# Designing a nanobody against a Campylobacterales carrier domain

The target is a carrier domain-containing protein from Campylobacterales: MKINLLKKEEKMETKIIKIASELFESNITIESKIGDVENWDSLGQINLFMAIESDLGLSFDPDDVIANDTIKKIIELIDRNKL

The starting nanobody, numbered sequentially along its chain, is: QVQLVESGGGLVQAGGSLRLSCAASGRTDSILFMGWFRQAPGKEREIVGAIFDKYGIEYYADSVRGRVTISRDYAQNTVYLQMNSLKPEDTAVYYCAAGRQPGGGAGRVAEFADYWGQGTQVTVSS

A model of the two together, with the target as the first chain:
């Protein structure tokens, strides 16, 4: 892996919020949860996790896709799995 | 590069059942979801249900939840929609669809379906 000193490492929070904001075409914050914006329904939840996997090269269990329905929970899930 | 062919539509009495089939062929290796949409006269196309093979998760619209089941036959590369307790409000053209990219919620997911069948008519008489 090549490290580029000109690139600033982006916080996971910023990455997840960007993915969700683009997917739902809405303002998403760390306090946001399923149902807060029109496109974040149960189908949007599934697609959010698929977008996160695609963009960040991650893999999630199905139970986690269903259970982690806030931005904060998603970040905590990702941080927990990195450890 | 993916072809979808629906079958199984027709006329059915209210309270009856119908099973739709969608046979997929071509390059299906990177399909993220397959599902069913419907369009009633004068209405916009809406999702009925979808299956996400990677997670083994099924999604159903609220208007049909509890009355429909989506299932997959991987050997025949076919998706089924079993519809029970049909109501006149279920009358629509039903479309099979597939997509290669993550969609949005129910109001946007059709925009991310890359492949569509020609549709099959379902008519539920009272």
């Amino acid at each position: 892996m090549k490290i580029n000193l000109l690139k600033k490492e982006e916080k996971m929070e910023t990455k997840i919020i960007k993915i969700a904001s683009e997917l739902f075409e809405s303002n998403i914050t760390i306090e946001s949860k399923i149902g807060d914006v029109e496109n974040w329904d149960s189908l949007g939840q599934i697609n959010l996790f698929m977008a996160i996997e695609s963009d960040l090269g991650l893999s999630f269990d199905p139970d986690d896709v269903i259970a982690n329905d806030t931005i904060k929970k998603i970040i905590e899930l990702i941080d927990r799995n990195k450890l | 590069q993916v072809q979808l062919v629906e079958s199984g539509g027709g006329l059915v009495q209210a309270g009856g059942s119908l099973r739709l089939s969608c046979a997929a062929s071509g390059r299906t290796d990177s399909i993220l979801f397959m599902g069913w949409f419907r369009q009633a006269p004068g209405k916009e196309r809406e999702i009925v249900g979808a299956i996400f093979d990677k997670y083994g998760i099924e999604y159903y619209a609220d208007s049909v939840r509890g009355r429909v089941t989506i299932s997959r036959d991987y050997a025949q590369n076919t998706v089924y929609l079993q519809m029970n307790s049909l109501k006149p409000e279920d009358t629509a053209v039903y479309y099979c669809a597939a997509g290669r990219q993550p969609g949005g919620g129910a109001g946007r997911v059709a925009e991310f379906a890359d492949y569509w069948g020609q549709g099959t008519q379902v008519t539920v008489s009272s």

All structures and outcomes here reflect how a model pictures the interface, and none comes from an experiment.

## Round 1: F52L/Y55T

What happens when these CDR2 aromatics become smaller?

Result: Computed binding goes down sharply. The binder's F52 lay against target L43, I46, N47 and M50, while its Y55 covered target I46, M50, P62 and V65 and hydrogen-bonded to E53. No reliable pose emerges, perhaps because this largely hydrophobic patch needs a ring.

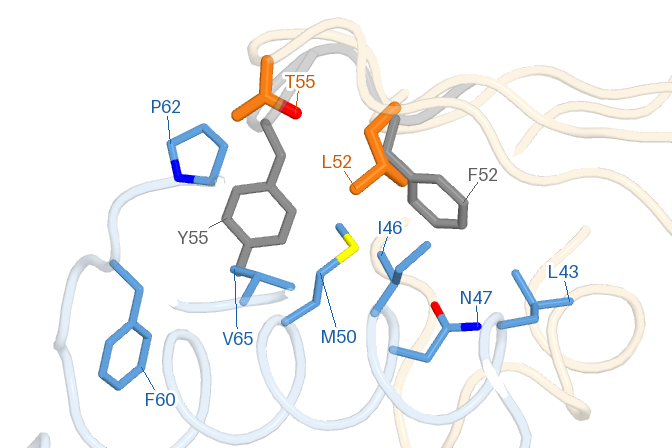
Y55T/F52L laid onto the earlier pose near target I46, M50 and V65, with old side chains gray, new ones orange and target residues blue. Here and below, any dashes link polar atoms that lie close in one sampled model; the description keeps to bonds found in a majority of the models.

## Round 2: Y55K/R108G

How do lysine in CDR2 and glycine in CDR3 fare?

Result: Predicted affinity is much lower, and the model cannot place the binder confidently. Lysine lacks the flat face of Y55, and glycine cannot keep R108's salt bridge to target E25. Either loss could matter.

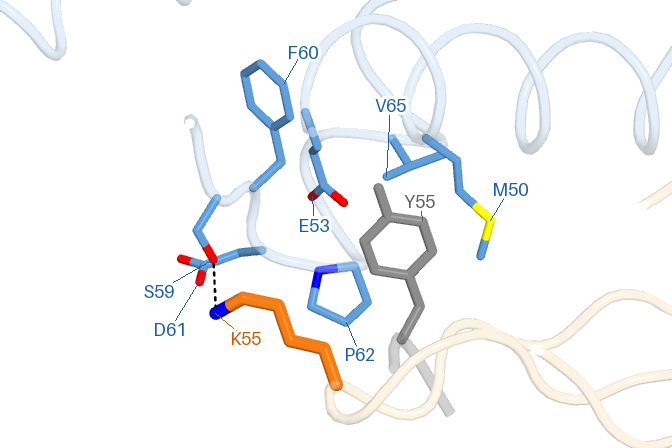
Y55K near target M50, E53, P62 and V65.

## Round 3: L32V/G103D/G104D

What follows from shortening a CDR1 leucine and adding acids to CDR3?

Result: The combination is predicted to impair binding severely. V32 only grazes target M50, where L32 packed. Both glycines donated or accepted backbone hydrogen bonds with target N47, but the pose shifts and the aspartates end up near target S54. Binder G105 also loses its bond to target N39.

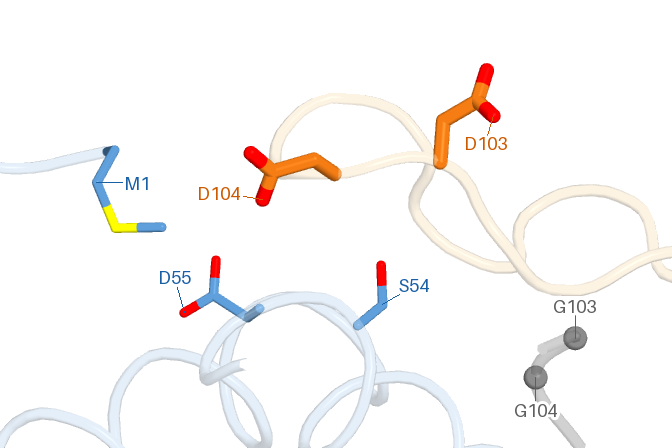
G104D/G103D near target S54 and D55, with the old binder laid onto the new pose.

## Round 4: F52S/Y55W

What if CDR2 gives up one ring and enlarges another?

Result: Computed binding goes up, and this becomes the running best. S52 keeps only a light touch on target I46. W55 retains the tyrosine's packing, adds target F49, and hydrogen-bonds to the target F60 backbone instead of E53. Binder K54 gains a bond to target S59. The broader ring probably fills the patch better, perhaps helped by room freed at 52.

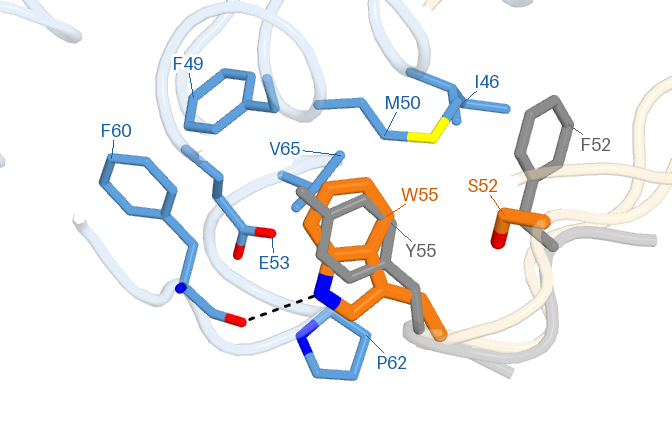
Y55W/F52S beside target I46, F49, M50 and F60.

## Round 5: P102N/G105S

How does CDR3 respond to these small polar residues?

Result: The pair is predicted to be very harmful. P102 rested on target N47, M50 and A51, whereas N102 keeps only M50. S105 still hydrogen-bonds to target N39, but the backbone-to-backbone pairing is gone. Proline and glycine may set a loop shape that their replacements cannot hold.

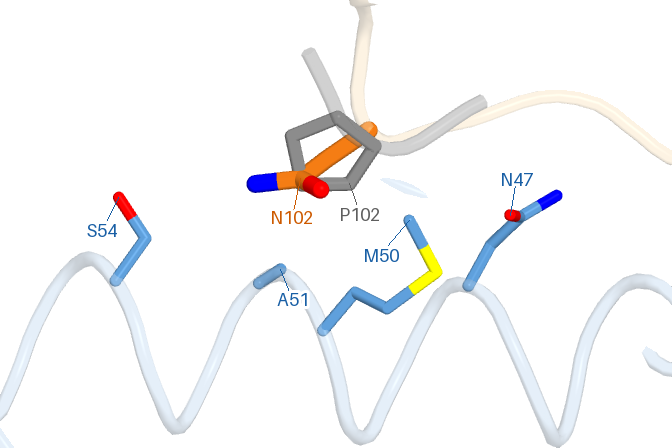
P102N near target N47, M50 and A51.

## Round 6: G103T/R108Y

What do threonine and tyrosine do in CDR3?

Result: Predicted affinity is far lower. T103 loses the backbone bond to target N47 and merely brushes L23. Uncharged Y108 forfeits the salt bridge to target E25 and hardly reaches N39. Both polar anchors vanish together, so their costs cannot be separated.

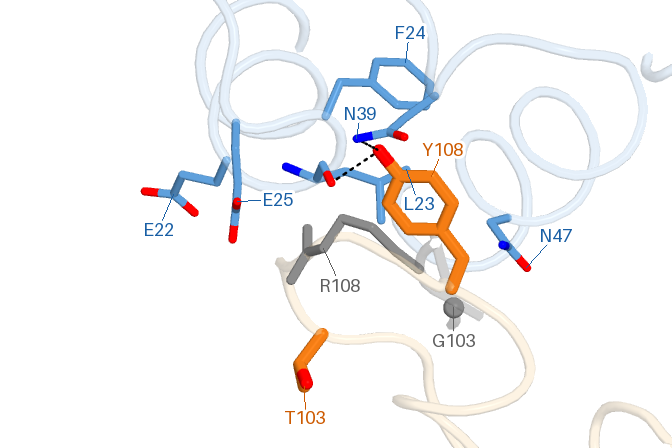
R108Y/G103T near target L23, E25, N39 and N47.

## Round 7: L32E/A106H

What about an acid in CDR1 and a histidine in CDR3?

Result: Computed binding goes down steeply, with no dependable pose. L32 packed against target M50, a poor partner for a charge. A106 bonded through its backbone to target D41, and a bulkier residue may crowd that approach.

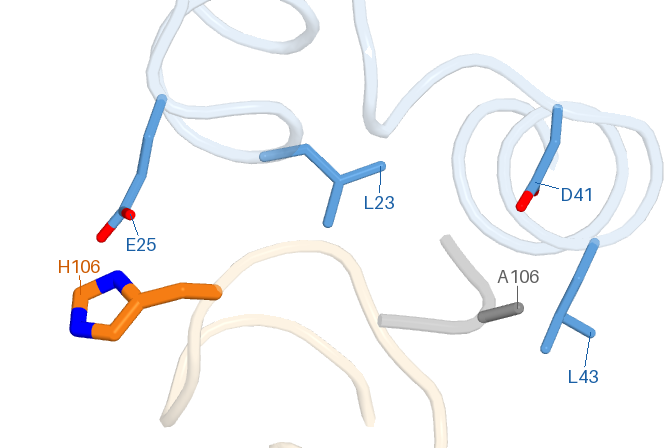
A106H laid onto the earlier pose near target E25, D41 and L43.

## Round 8: G103D/G107D

What happens when these CDR3 glycines become aspartates?

Result: The mutations are predicted to impair binding greatly, and the placement becomes uncertain. G107 had no steady contact, but G103 bonded to target N47. Added negative charge may also be unwelcome near target E25 and D41.

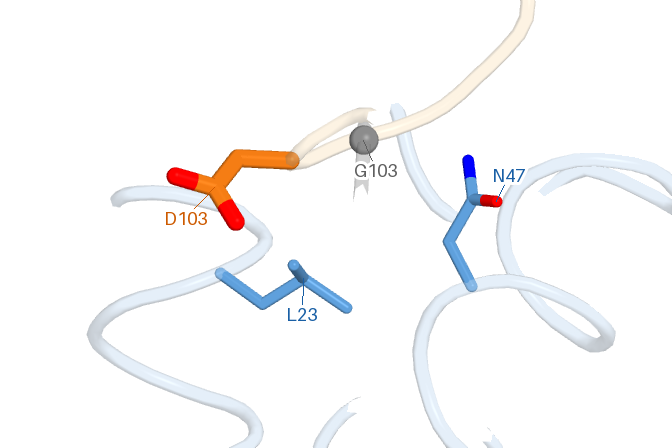
G103D near target L23 and N47.

## Round 9: S52A/G104D

How does alanine in CDR2 combine with aspartate in CDR3?

Result: Predicted affinity is much lower. Like serine, A52 makes only faint contact with the target. D104 loses the bond to target N47, the pose moves, and binder G105 and A106 let go of target N39 and D41. That pattern points toward G104D, without isolating it.

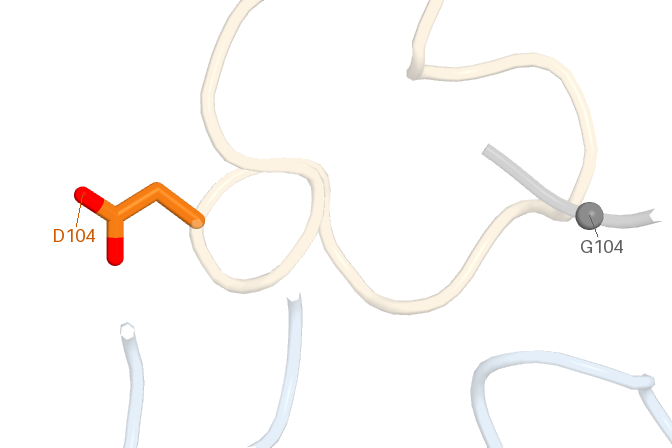
G104D, with the old binder laid onto the new pose and no target residue near enough to draw.

## Round 10: G103D/G105E

What if the acids go at CDR3 positions 103 and 105?

Result: This pairing is predicted to be highly harmful and yields no trustworthy pose. The glycines held target N47 and N39 through their backbones. Side chains may obstruct so close a fit, and charge repulsion could add to the cost.

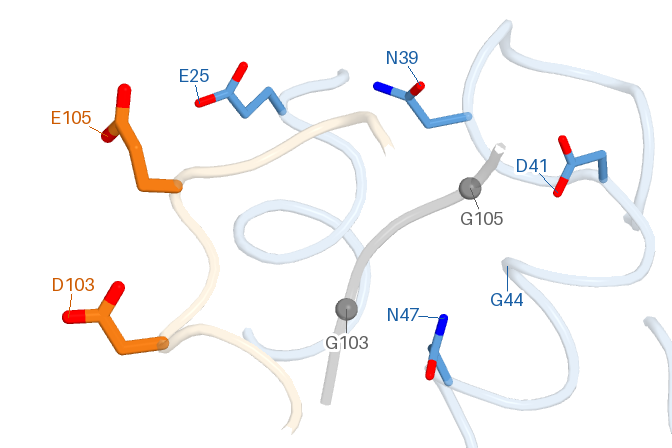
G105E/G103D laid onto the earlier pose near target N39, D41 and N47.

## Round 11: W55S/Y59F/G104W

What comes of moving tryptophan from CDR2 to CDR3 while removing a CDR2 hydroxyl?

Result: Computed binding goes down a long way, and no convincing pose remains. Serine cannot cover the patch that W55 filled, and W104 puts bulk where glycine met target N47. Y59F, beside target S42 and L43, is chemically the mildest mutation.

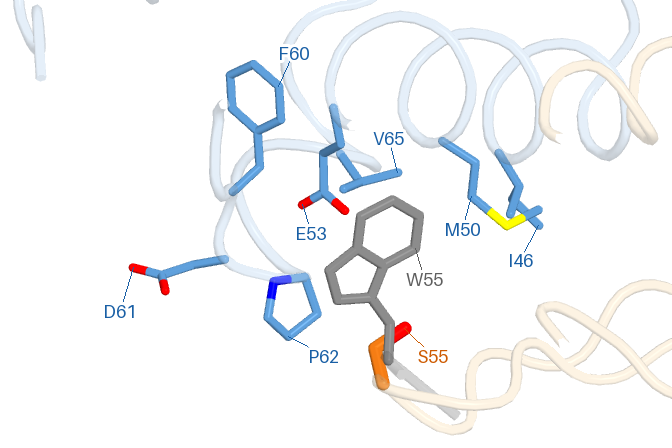
W55S laid onto the earlier pose near target I46, M50, F60 and V65.

## Round 12: K54L/P102L

How do leucines behave at these CDR2 and CDR3 sites?

Result: Predicted affinity is far lower, with the binder's position unresolved. Leucine can form neither K54's salt bridge to target E53 nor its hydrogen bond to S59. It also lacks the rigid ring that P102 set against target M50 and A51.

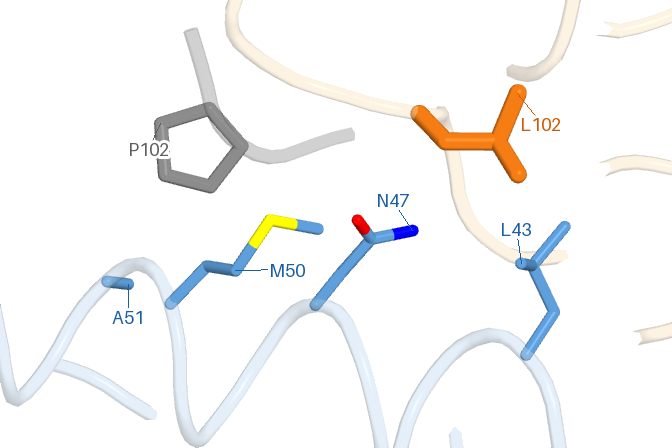
P102L laid onto the earlier pose near target N47, M50 and A51.

## Round 13: I57L/E58T

What do a rebranched side chain and one less acid do in CDR2?

Result: The pair is predicted to improve binding and joins F52S/Y55W in the running best. L57 keeps isoleucine's contacts with target I46, P62 and V65 and also reaches I66. T58 skims target I46, where E58 had no stable contact. Fuller packing or reduced negative charge could explain the gain.

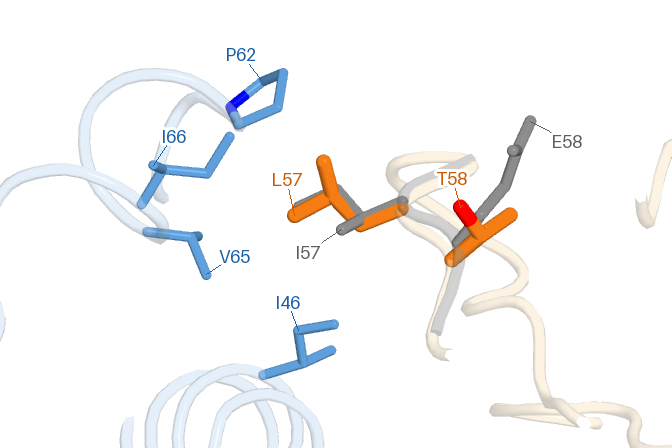
I57L/E58T beside target I46, P62, V65 and I66.

## Round 14: F33L/G107L

What if leucine replaces CDR1 and CDR3 residues that lack steady target contacts?

Result: Computed binding stays about level, so the running best is kept. L33 now packs against target M50, while L107 remains unengaged. Binder R108 gains a salt bridge to target D41, but G104 and A106 lose their bonds to target N47 and D41. Gains and losses may cancel.

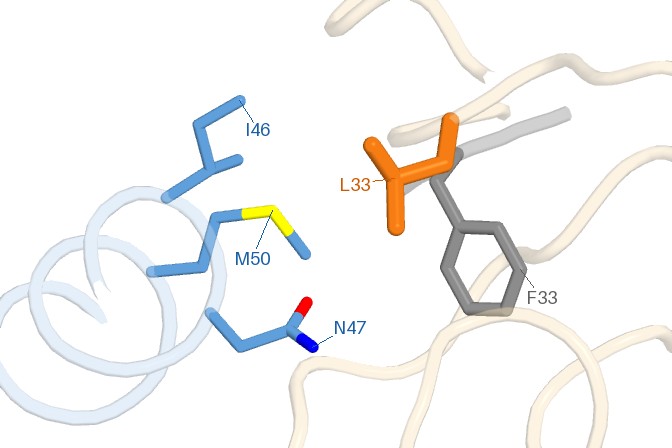
F33L near target I46, N47 and M50.

## Round 15: F33L/G99L/F112A

How does the same CDR1 leucine fare with other CDR3 partners?

Result: Predicted affinity is higher, and all three mutations enter the running best. L33 nestles against target L43 and M50, and the CDR3 backbone bonds survive. Positions 99 and 112 make no steady target contact before or after, so the contacts do not explain any part they play.

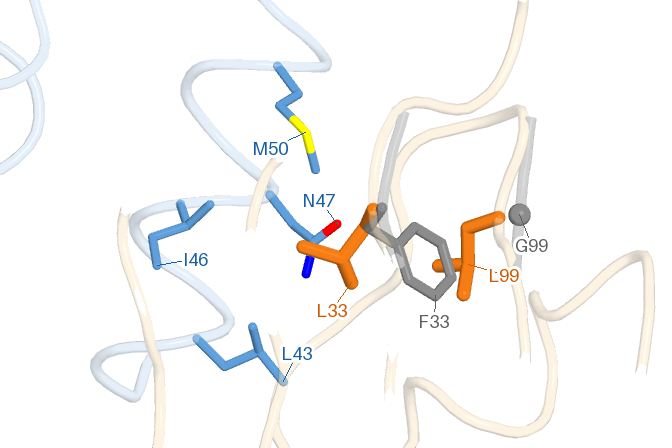
F33L/G99L near target L43, I46, N47 and M50.

## Round 16: Y59F/G105L

What follows from making these CDR2 and CDR3 positions more hydrophobic?

Result: The mutations are predicted to be harmful and are not kept. F59 still packs on target L43 and adds S42. L105 trades glycine's bonds to target N39 for glancing contact with L23 and N47, while binder G103 and A106 lose their backbone bonds. A disturbed CDR3 seems the likelier cause.

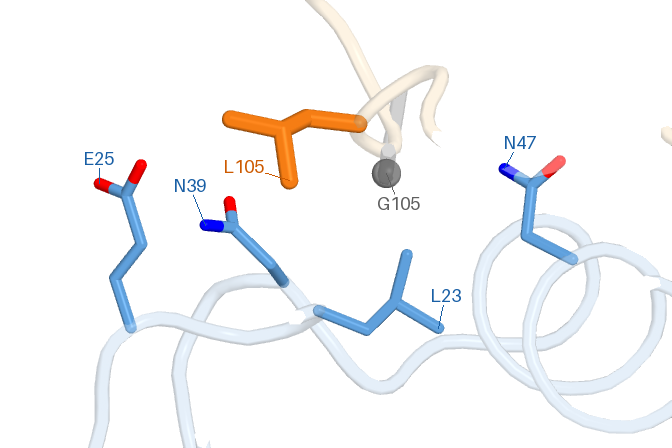
G105L near target L23, N39 and N47, with the old binder laid onto the new pose.

## The best design overall

The round 15 design carries F33L/F52S/Y55W/I57L/E58T/G99L/F112A. Its interface is modelled with confidence, and its predicted affinity is far higher than that of the starting nanobody.

Its sequence is: QVQLVESGGGLVQAGGSLRLSCAASGRTDSILLMGWFRQAPGKEREIVGAISDKWGLTYYADSVRGRVTISRDYAQNTVYLQMNSLKPEDTAVYYCAALRQPGGGAGRVAEAADYWGQGTQVTVSS

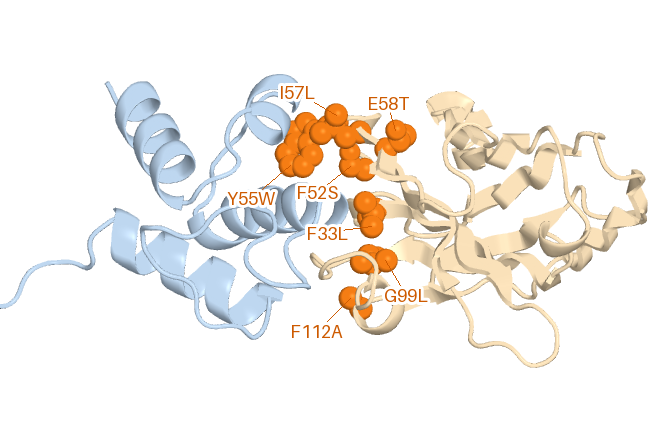
The whole final complex, with the target pale blue, the binder pale orange and side chains that differ from the start as orange spheres.

## What does this target want from a binder?

The predictions favor hydrophobic cover on the target's helices: a large aromatic at binder position 55 against I46, F49, M50, P62 and V65, leucine at 57 reaching I66, and leucine at 33 against L43 and M50. Binder Y59 and V109 also cover target L43, and position 52 can be small alongside W55.

They favor keeping positive charges at binder K54 and R108, paired with target E53 and E25. In CDR3, they favor P102 against target M50 and A51, followed by G103, G104, G105 and A106, whose backbones bond to target N47, N39 and D41.

Avoid acidic or larger side chains at 103 to 106, replacing P102, and nonaromatic residues at 55. Every such variant has lower predicted affinity, though each carries other mutations too, so the case against any single one is an inference.